# Side-chain replacements in a minibinder against galactokinase

The starting design was a 69-residue minibinder whose three helices lay against a mostly helical surface of an Actinomycetes galactokinase. All structures and binding changes described here were computed, and none was measured experimentally.

Target sequence: MSSVSKDSVLHQFHNAYGYQATGVWSAPGRVNLIGEHTDYNSGLCLPVALEQRTLVAVALRDDQTVRIHSRQSDETYVGAVGEIGAGWAAYPTAVLWSLAREGMTVAGLDLVIDSSVPVGAGLSSSAALTCSVALAVNDLQGASLTRDQLVQVCIRAENDGVGAPTGGMDQTIAMFAKPSTALLLDCQDGSIEHIPFDLRDAGFELLVIDTRVKHSLADGQYGLRRTQCTDAAAVLGITSLREATAEQAESLSDPILRARARHVVTEINRTLSAAELLRIRRFGDIGSLLNSSHASLRDDFEVSCNELDVAVTAARLGGAVAARMTGGGFGGSAIALMPAGKSAAVTASICEAFTARTWQPPRFLHVAPGGSATRL

Starting design: MTWEELREEFLRRAEERLRRLAEHFGEDREKRERRLREEFEENLEDLRRVAEENIESARRLMDIFFDAF

Predicted structure:
């Protein structure tokens, strides 16, 4: 049982500190349904919040001391407001630092963290943690930062406090998710739209396939893709690939830049088409878009890997109507869409393919769209 | 509007886009044109299925599709 509950974290708080927390806050992990490598191109993405959440039990202190206990690390951090810790502690402490930069007089606090969001699977455990802490402190101190402001606090915390680059999709879905919806995020202006996404009502299942792999060169490859997109836009004389047409992308003489631009242009279109089909509740028709997205990421953007490709192929052989990598690539997770009742056959197919290659079996999670950060 | 009217508009827009994009295909023009025609044909079949239930949604999906081209 990997569930985390309000009562469990309250109990953990009492065990750690000897008194009762003032409250419990939570925020979800997320998976991106479609719209990959579009965010830094001012494009669109379509994330779904998970039902897996990070929970934080919190109480304010009378001094400037900060104590944070993490169930996952079985460690307690001790420091002061304004200090940014190391490792996992960097995230919650960077939030306090970032809130202070918004003009908040941040009190010391006692905090316990517990999470059902898998770490290292590309499901945004960091944003679930930072958003839950930011909301908790905002509420407890009686501050009136809006959710938009809290998104910016959490983006600054990760980018500037921790030094972990983020584009804001993860924080936005964590703060603005609604149950039974996906969130269409326009990265050009930050606007959002909630899109119907009720899998159970539609007779479908969405499965996350955590390959448990992260290839060591991934960070350098992410940077290279950003540079190639910037270079392609510059050659075309436009500000970003969001502005490019297919004709412009095909006109690029460098075949690498041409492929990267083709991916971005068509992926934005796939994201818009998926959102429209979901608005009219045609779940069965988005499968081809998901499959084409994976092919584009594999062949034109070249950000897949053997484990992701095997997982996607095996999912489809097992009965999924569609499968694609999700997140930045070079490992991490894939998703598979299937008619309700097919998940046992799909997971068996994937496990067989991984076992035949002597790879560690994947971890599987069923997606149930969750809600935004909230006090429990 | 009718499916036949939507289909005629789709085919008109597809030929226009094919003509303009094919100017960039070079030595593999026939192969790349065939692949693009196949993509258009797949999208048209998808639109037909949507149009059976909601012709206005099919029109919006057609517009989204061709905005990329």
């Amino acid at each position: 049982m990997s569930s985390v509950s309000k009562d469990s974290v309250l109990h953990q708080f009492h065990n750690a500190y000897g008194y009762q927390a003032t409250g419990v806050w939570s925020a979800p992990g997320r998976v991106n349904l479609i719209g990959e490598h579009t965010d830094y191109n001012s494009g669109l993405c379509l994330p779904v919040a998970l039902e897996q959440r990070t929970l934080v039990a919190v109480a304010l202190r009378d001094d400037q001391t900060v104590r944070i206990h993490s169930r996952q690390s079985d460690e307690t951090y001790v420091g002061a407001v304004g200090e940014i810790g190391a490792g996992w502690a960097a995230y919650p402490t960077a939030v306090l630092w970032s809130l202070a930069r918004e003009g908040m007089t941040v009190a010391g606090l006692d905090l316990v963290i517990d999470s059902s969001v898998p770490v290292g699977a590309g499901l945004s455990s960091s944003a679930a943690l930072t958003c839950s802490v930011a909301l908790a402190v905002n509420d407890l101190q009686g501050a009136s930062l809006t959710r938009d402001q809290l998104v910016q606090v959490c983006i600054r915390a990760e980018n500037d406090g921790v030094g972990a680059p983020t584009g804001g999709m993860d924080q936005t879905i964590a703060m603005f998710a609604k149950p039974s919806t996906a969130l269409l995020l326009d990265c050009q202006d930050g606007s959002i739209e909630h899109i119907p996404f009720d899998l159970r009502d539609a007779g479908f299942e969405l499965l996350v396939i955590d390959t448990r792999v992260k290839h060591s060169l991934a960070d350098g490859q992410y940077g290279l893709r950003r540079t190639q997109c910037t270079d392609a836009a510059a050659v075309l004389g436009i500000t970003s690939l969001r502005e490019a047409t297919a004709e412009q992308a095909e006109s690029l003489s460098d075949p690498i830049l041409r492929a990267r631009a083709r991916h971005v242009v068509t992926e934005i279109n796939r994201t818009l088409s998926a959102a429209e089909l979901l608005r009219i509740r045609r779940f069965g028709d988005i499968g081809s878009l998901l499959n084409s997205s994976h092919a584009s990421l594999r062949d034109d953007f070249e950000v897949s890997c053997n484990e992701l490709d095997v997982a996607v192929t095996a999912a489809r052989l097992g009965g999924a109507v569609a499968a694609r990598m999700t997140g930045g690539g070079f490992g991490g997770s894939a998703i598979a869409l299937m008619p309700a009742g097919k998940s046992a056959a799909v997971t068996a197919s994937i496990c067989e393919a991984f076992t035949a290659r002597t790879w560690q079996p994947p971890r599987f999670l069923h997606v149930a769209p969750g809600g935004s950060a909230t006090r429990l | 509007m009718t499916w036949e009217e939507l289909r005629e508009e789709f085919l008109r827009r597809a030929e226009e886009r094919l003509r303009r994009l094919a100017e960039h295909f070079g030595e593999d023009r026939e192969k790349r044109e065939r692949r693009l025609r196949e993509e258009f044909e797949e999208n048209l079949e998808d639109l037909r299925r949507v149009a059976e239930e909601n012709i206005e949604s099919a029109r919006r999906l057609m517009d989204i599709f061709f905005d990329a081209f």

Residues numbered up to 69 below are the binder's, and those above 200 are the target's. Binder helix 1 faced an acidic patch, where R20 formed a salt bridge with E247 while L21 and H24 rested against E250. Helix 2 supplied the charge pairs R32–E250, R49–D285 and E53–R282. On helix 3, L61 and I64 lay along the target helix that bears L272, S273, E276 and L277. The backbones of I64 and A68 made hydrogen bonds to N269 and A246, respectively.

Each mutant was built from and compared with the current lead, the best design up to that point.

## 1. F69→D

Computed binding went up sharply with F69→D. The phenylalanine, at the end of the binder's C-terminal loop, had only grazed A246, and the aspartate barely reached T245. Elsewhere, F25 settled against E250 and A68 lost its packing with N269. These small shifts did not clearly explain the gain, although a charged group may suit an exposed chain end better than an aromatic ring with little to cover it. The mutant became the current lead.

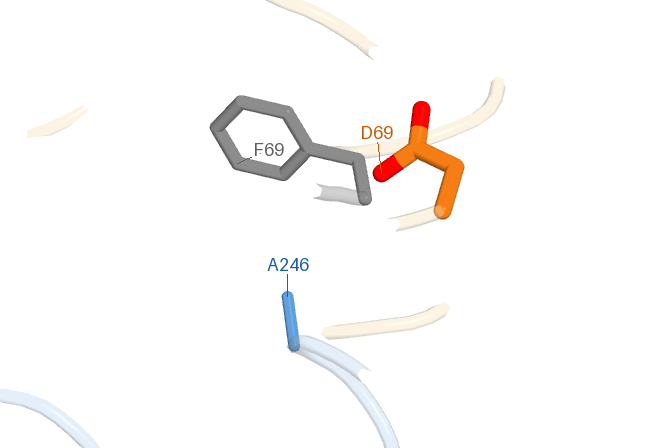
F69→D near target A246, with the old side chain in gray, the new one in orange and the target in blue. Each close-up shows one of several predicted models, with close polar atoms joined by dashes; the discussion ignores those that don't recur across predictions.

## 2. H24→R

H24→R was predicted to be very harmful. In the current lead, this helix 1 histidine lay against E250 and S251. With arginine, the binder could no longer be placed reliably on the target. A positive charge might seem suited to an acidic patch, but the compact ring probably fitted where a long side chain could not. H24 was kept.

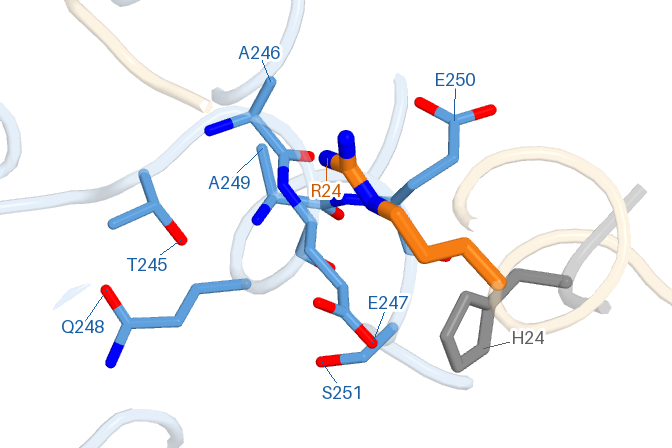
H24→R laid onto the earlier design's pose, beside target residues T245 through S251.

## 3. L61→E

With L61→E, the modelled interaction got much weaker. The leucine on helix 3 had packed against E276 and L277, whereas the mutant had no dependable bound arrangement. Glutamate probably removed hydrophobic contact while bringing a negative charge close to E276. The replacement was dropped.

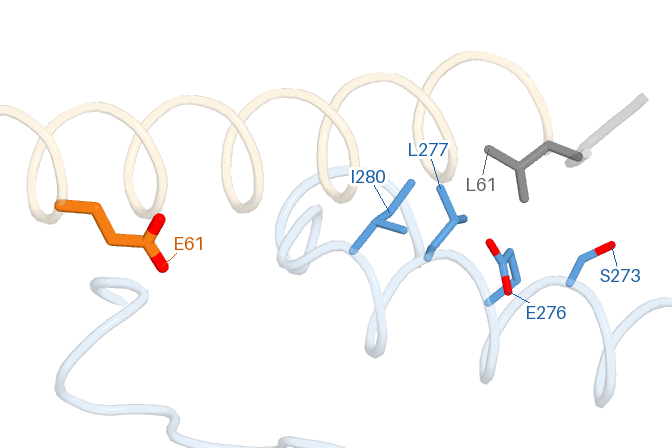
L61→E superimposed on the earlier pose, with target S273, E276, L277 and I280.

## 4. E53→Y

Predicted affinity was far lower after E53→Y. The glutamate on helix 2 had formed a salt bridge with R282, in a target loop, and the mutant's position on the target was uncertain. Tyrosine can stack against arginine but offers no countercharge, so the lost ion pair was a plausible cause. E53 stayed.

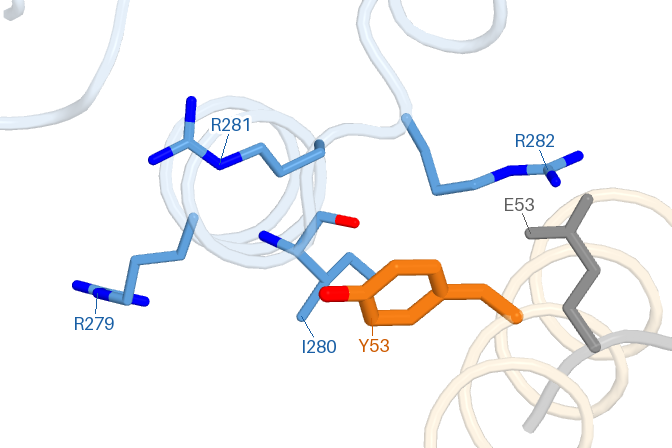
E53→Y laid onto the earlier pose, with target R279, I280, R281 and R282.

## 5. I64→Y

I64→Y was expected to reduce affinity greatly. The isoleucine on helix 3 had nestled against L272, S273 and E276, and no convincing docked structure emerged with tyrosine. The large, rigid ring may have been hard to accommodate against the target helix. The current lead was unchanged.

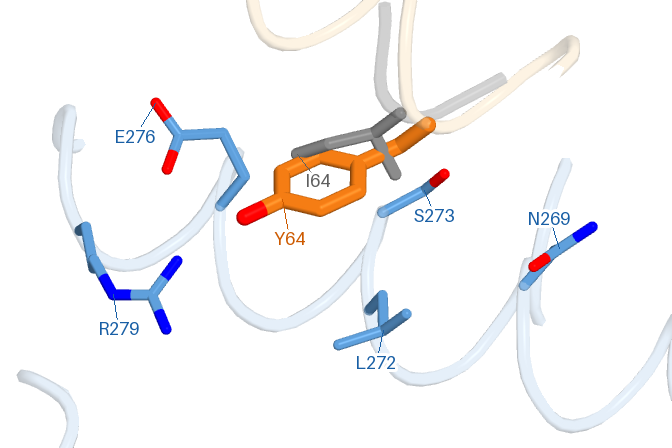
I64→Y with target N269, L272, S273, E276 and R279.

## 6. F25→W

The modelled interaction got stronger with F25→W. Both residues packed against E250 from helix 1, but tryptophan also made a hydrogen bond to it. Its indole NH, a donor that phenylalanine lacks, was a likely source of the gain. Elsewhere, R32 gained a salt bridge with D300, R20 lost its bridge with E247, and E23 was no longer close to the like charge of E247. This mutant became the current lead, carrying W25 and D69.

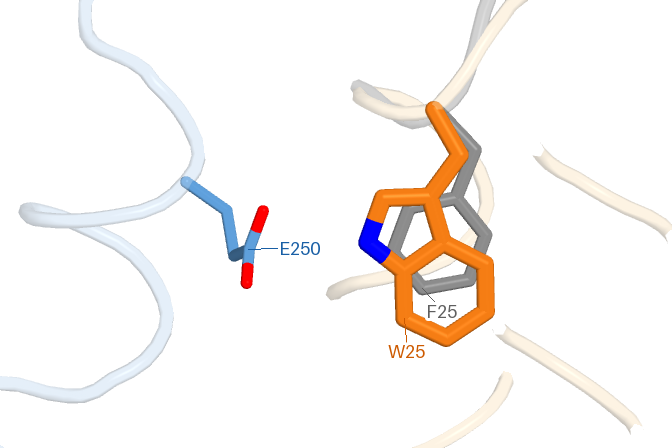
F25→W beside target E250.

## 7. R32→K

After R32→K, computed binding went down steeply. The arginine on helix 2 had bridged to D300 and lain against R262 despite their shared charge. Lysine made neither contact and sat near another positive residue, R258. Among other shifts, the V50–I280 and F65–S273 contacts disappeared. Arginine's flat guanidinium group can stack on another arginine while reaching a carboxylate, which suggested that shape and reach mattered beyond charge alone. R32 was retained.

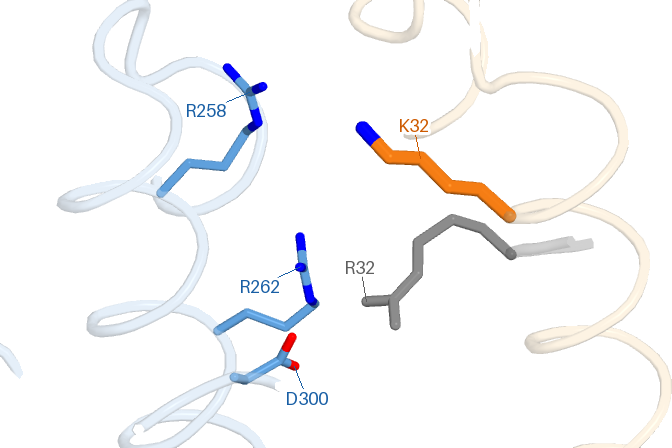
R32→K among target R258, R262 and D300.

## 8. R20→K

R20→K was predicted to be harmful. Although its salt bridge was absent in the current lead, this helix 1 arginine still packed against E247, which lysine hardly touched. The shorter side chain probably covered the glutamate less well, and a new hydrogen bond between D67 and N269 apparently did not compensate. The mutant was set aside.

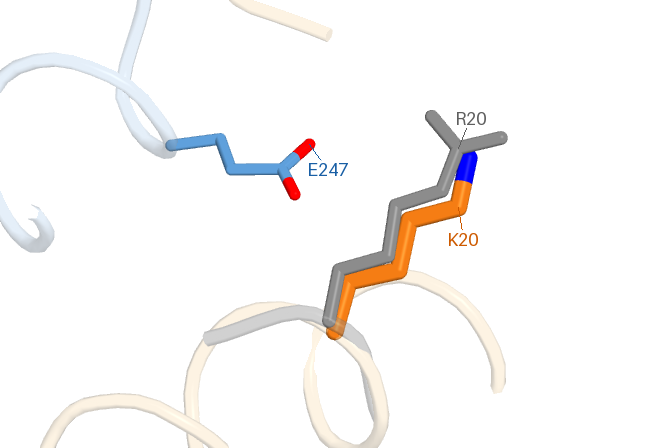
R20→K beside target E247.

## 9. D46→I

Predicted affinity was far higher after D46→I. The aspartate on helix 2 had sat close to D285, placing two negative charges together. Isoleucine instead packed against both D285 and L277, so it probably relieved repulsion and added hydrophobic contact in one step. On helix 1, the R20–E247 salt bridge returned, as did the close approach of E23 to E247. I46 joined W25 and D69 in the current lead.

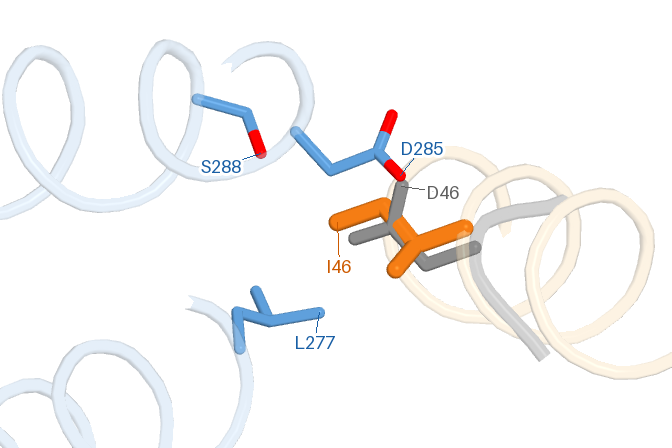
D46→I with target L277, D285 and S288.

## 10. D67→T

D67→T left computed binding about the same. In the C-terminal loop, aspartate had only brushed N269 and L272. Threonine made a hydrogen bond to N269, and another appeared between H24 and E247. Hydrogen bonds near an interface's edge often merely replace bonds to water, which may be why these brought no clear benefit. The current lead kept D67.

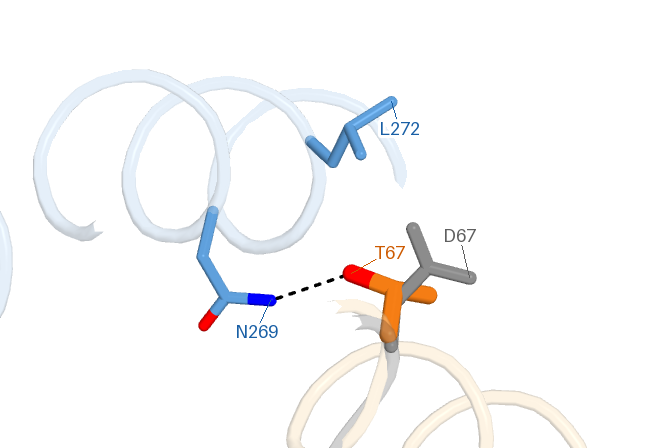
D67→T near target N269 and L272.

## 11. I64→Y

I64→Y, now made in a design containing W25 and I46, was expected to reduce affinity. Tyrosine preserved the backbone hydrogen bond to N269 and the packing with L272 and E276, but lost contact with S273. The penalty was smaller than in mutant 5, perhaps because the rest of the modelled interface now held the binder in place around an awkward ring. Isoleucine was again retained.

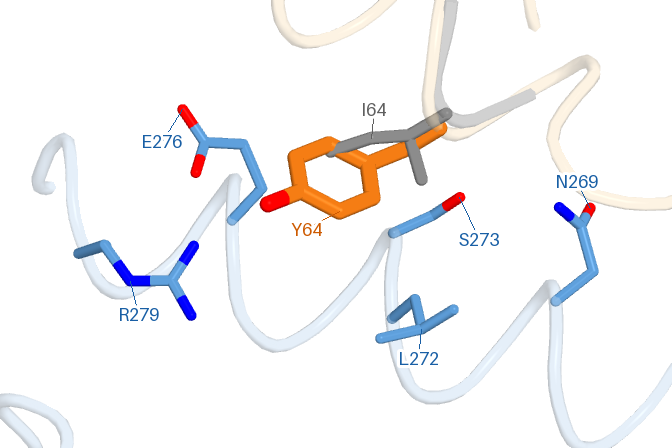
I64→Y alongside target N269, L272, S273, E276 and R279.

## 12. I64→L

I64→L was predicted to be harmless, though no better than the current lead. Leucine kept the backbone bond to N269 and the contact with E276, while giving up L272 and S273. H24 also gained a hydrogen bond to E247. An aliphatic side chain of this size therefore seemed sufficient, and losing S273 was unlikely by itself to explain the tyrosine result. The replacement was not carried forward.

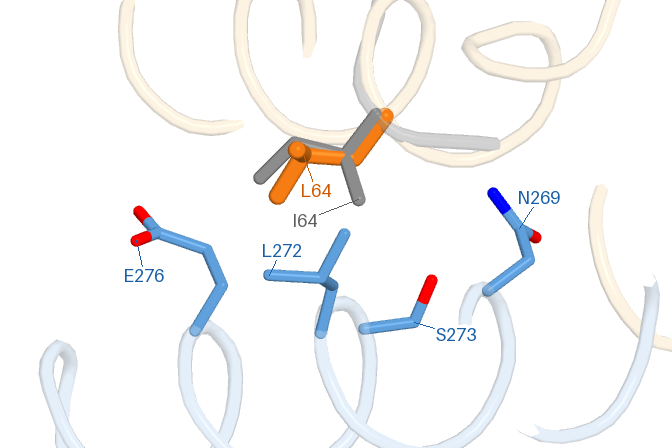
I64→L with target N269, L272, S273 and E276.

## 13. R35→Y

With R35→Y, predicted affinity was essentially unchanged. The arginine on helix 2 had formed a salt bridge with D299, whereas tyrosine found no consistent partner. The R32–D300 bridge and the packing of W25 against E250 were lost too, while H24 gained packing and a hydrogen bond with E247. Either the new contacts compensated, or the lost ones contributed little. The result also cautioned against attributing mutant 7 solely to the missing D300 bridge. R35 stayed.

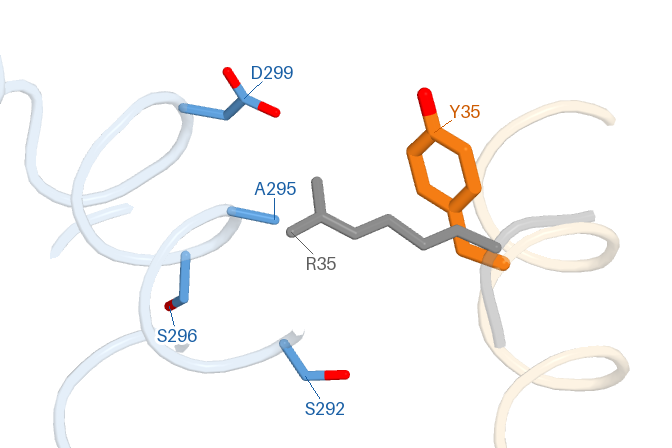
R35→Y near target S292, A295, S296 and D299.

## 14. I64→H

The modelled interaction got weaker with I64→H. Histidine still touched L272 and E276, but the S273 contact and the backbone bond to N269 were gone. Nearby, S57 gained packing against I280. Taken with tyrosine and leucine, this suggested that the site suited an aliphatic side chain better than a ring bearing polar groups. The current lead stood.

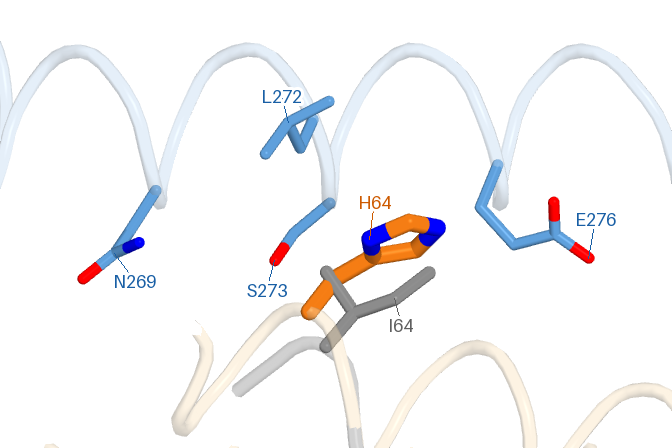
I64→H with target N269, L272, S273 and E276.

## The final design and what the target favored

The best design was mutant 9, which carried F25→W + D46→I + F69→D. Its predicted binding was far stronger than that of the start, and its interface was modelled with confidence.

Final design: MTWEELREEFLRRAEERLRRLAEHWGEDREKRERRLREEFEENLEILRRVAEENIESARRLMDIFFDAD

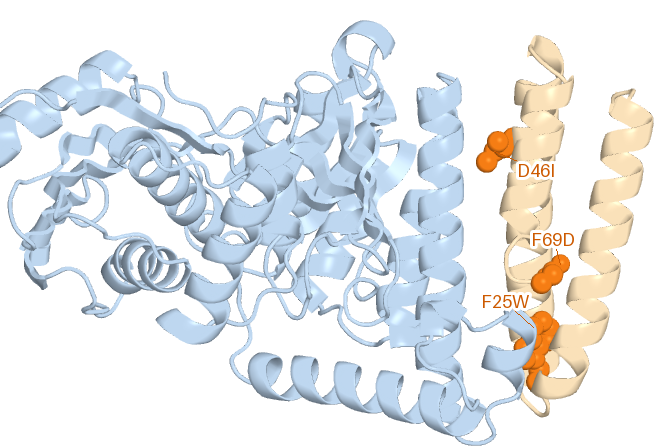
The final complex, with the target in pale blue, the binder in pale orange and the side chains from F25→W + D46→I + F69→D as orange spheres.

The predictions favored aliphatic side chains against the target helix running through L272 and L277: isoleucine at binder position 46, leucine at 61, and isoleucine or leucine at 64. At the acidic E247 and E250 patch, they favored a long arginine at 20, a compact histidine at 24 and a hydrogen-bonding tryptophan at 25. Helix 2 did best with arginine at 32, beside R262 and D300, and glutamate at 53, opposite R282. Positions 35 and 67 each tolerated the one replacement tried, and aspartate was preferred to phenylalanine at the C-terminus.

The predictions disfavored acidic side chains facing target E276 or D285, tyrosine at 53, rings at 64, arginine at 24, and lysine as a substitute for arginine at 20 or 32.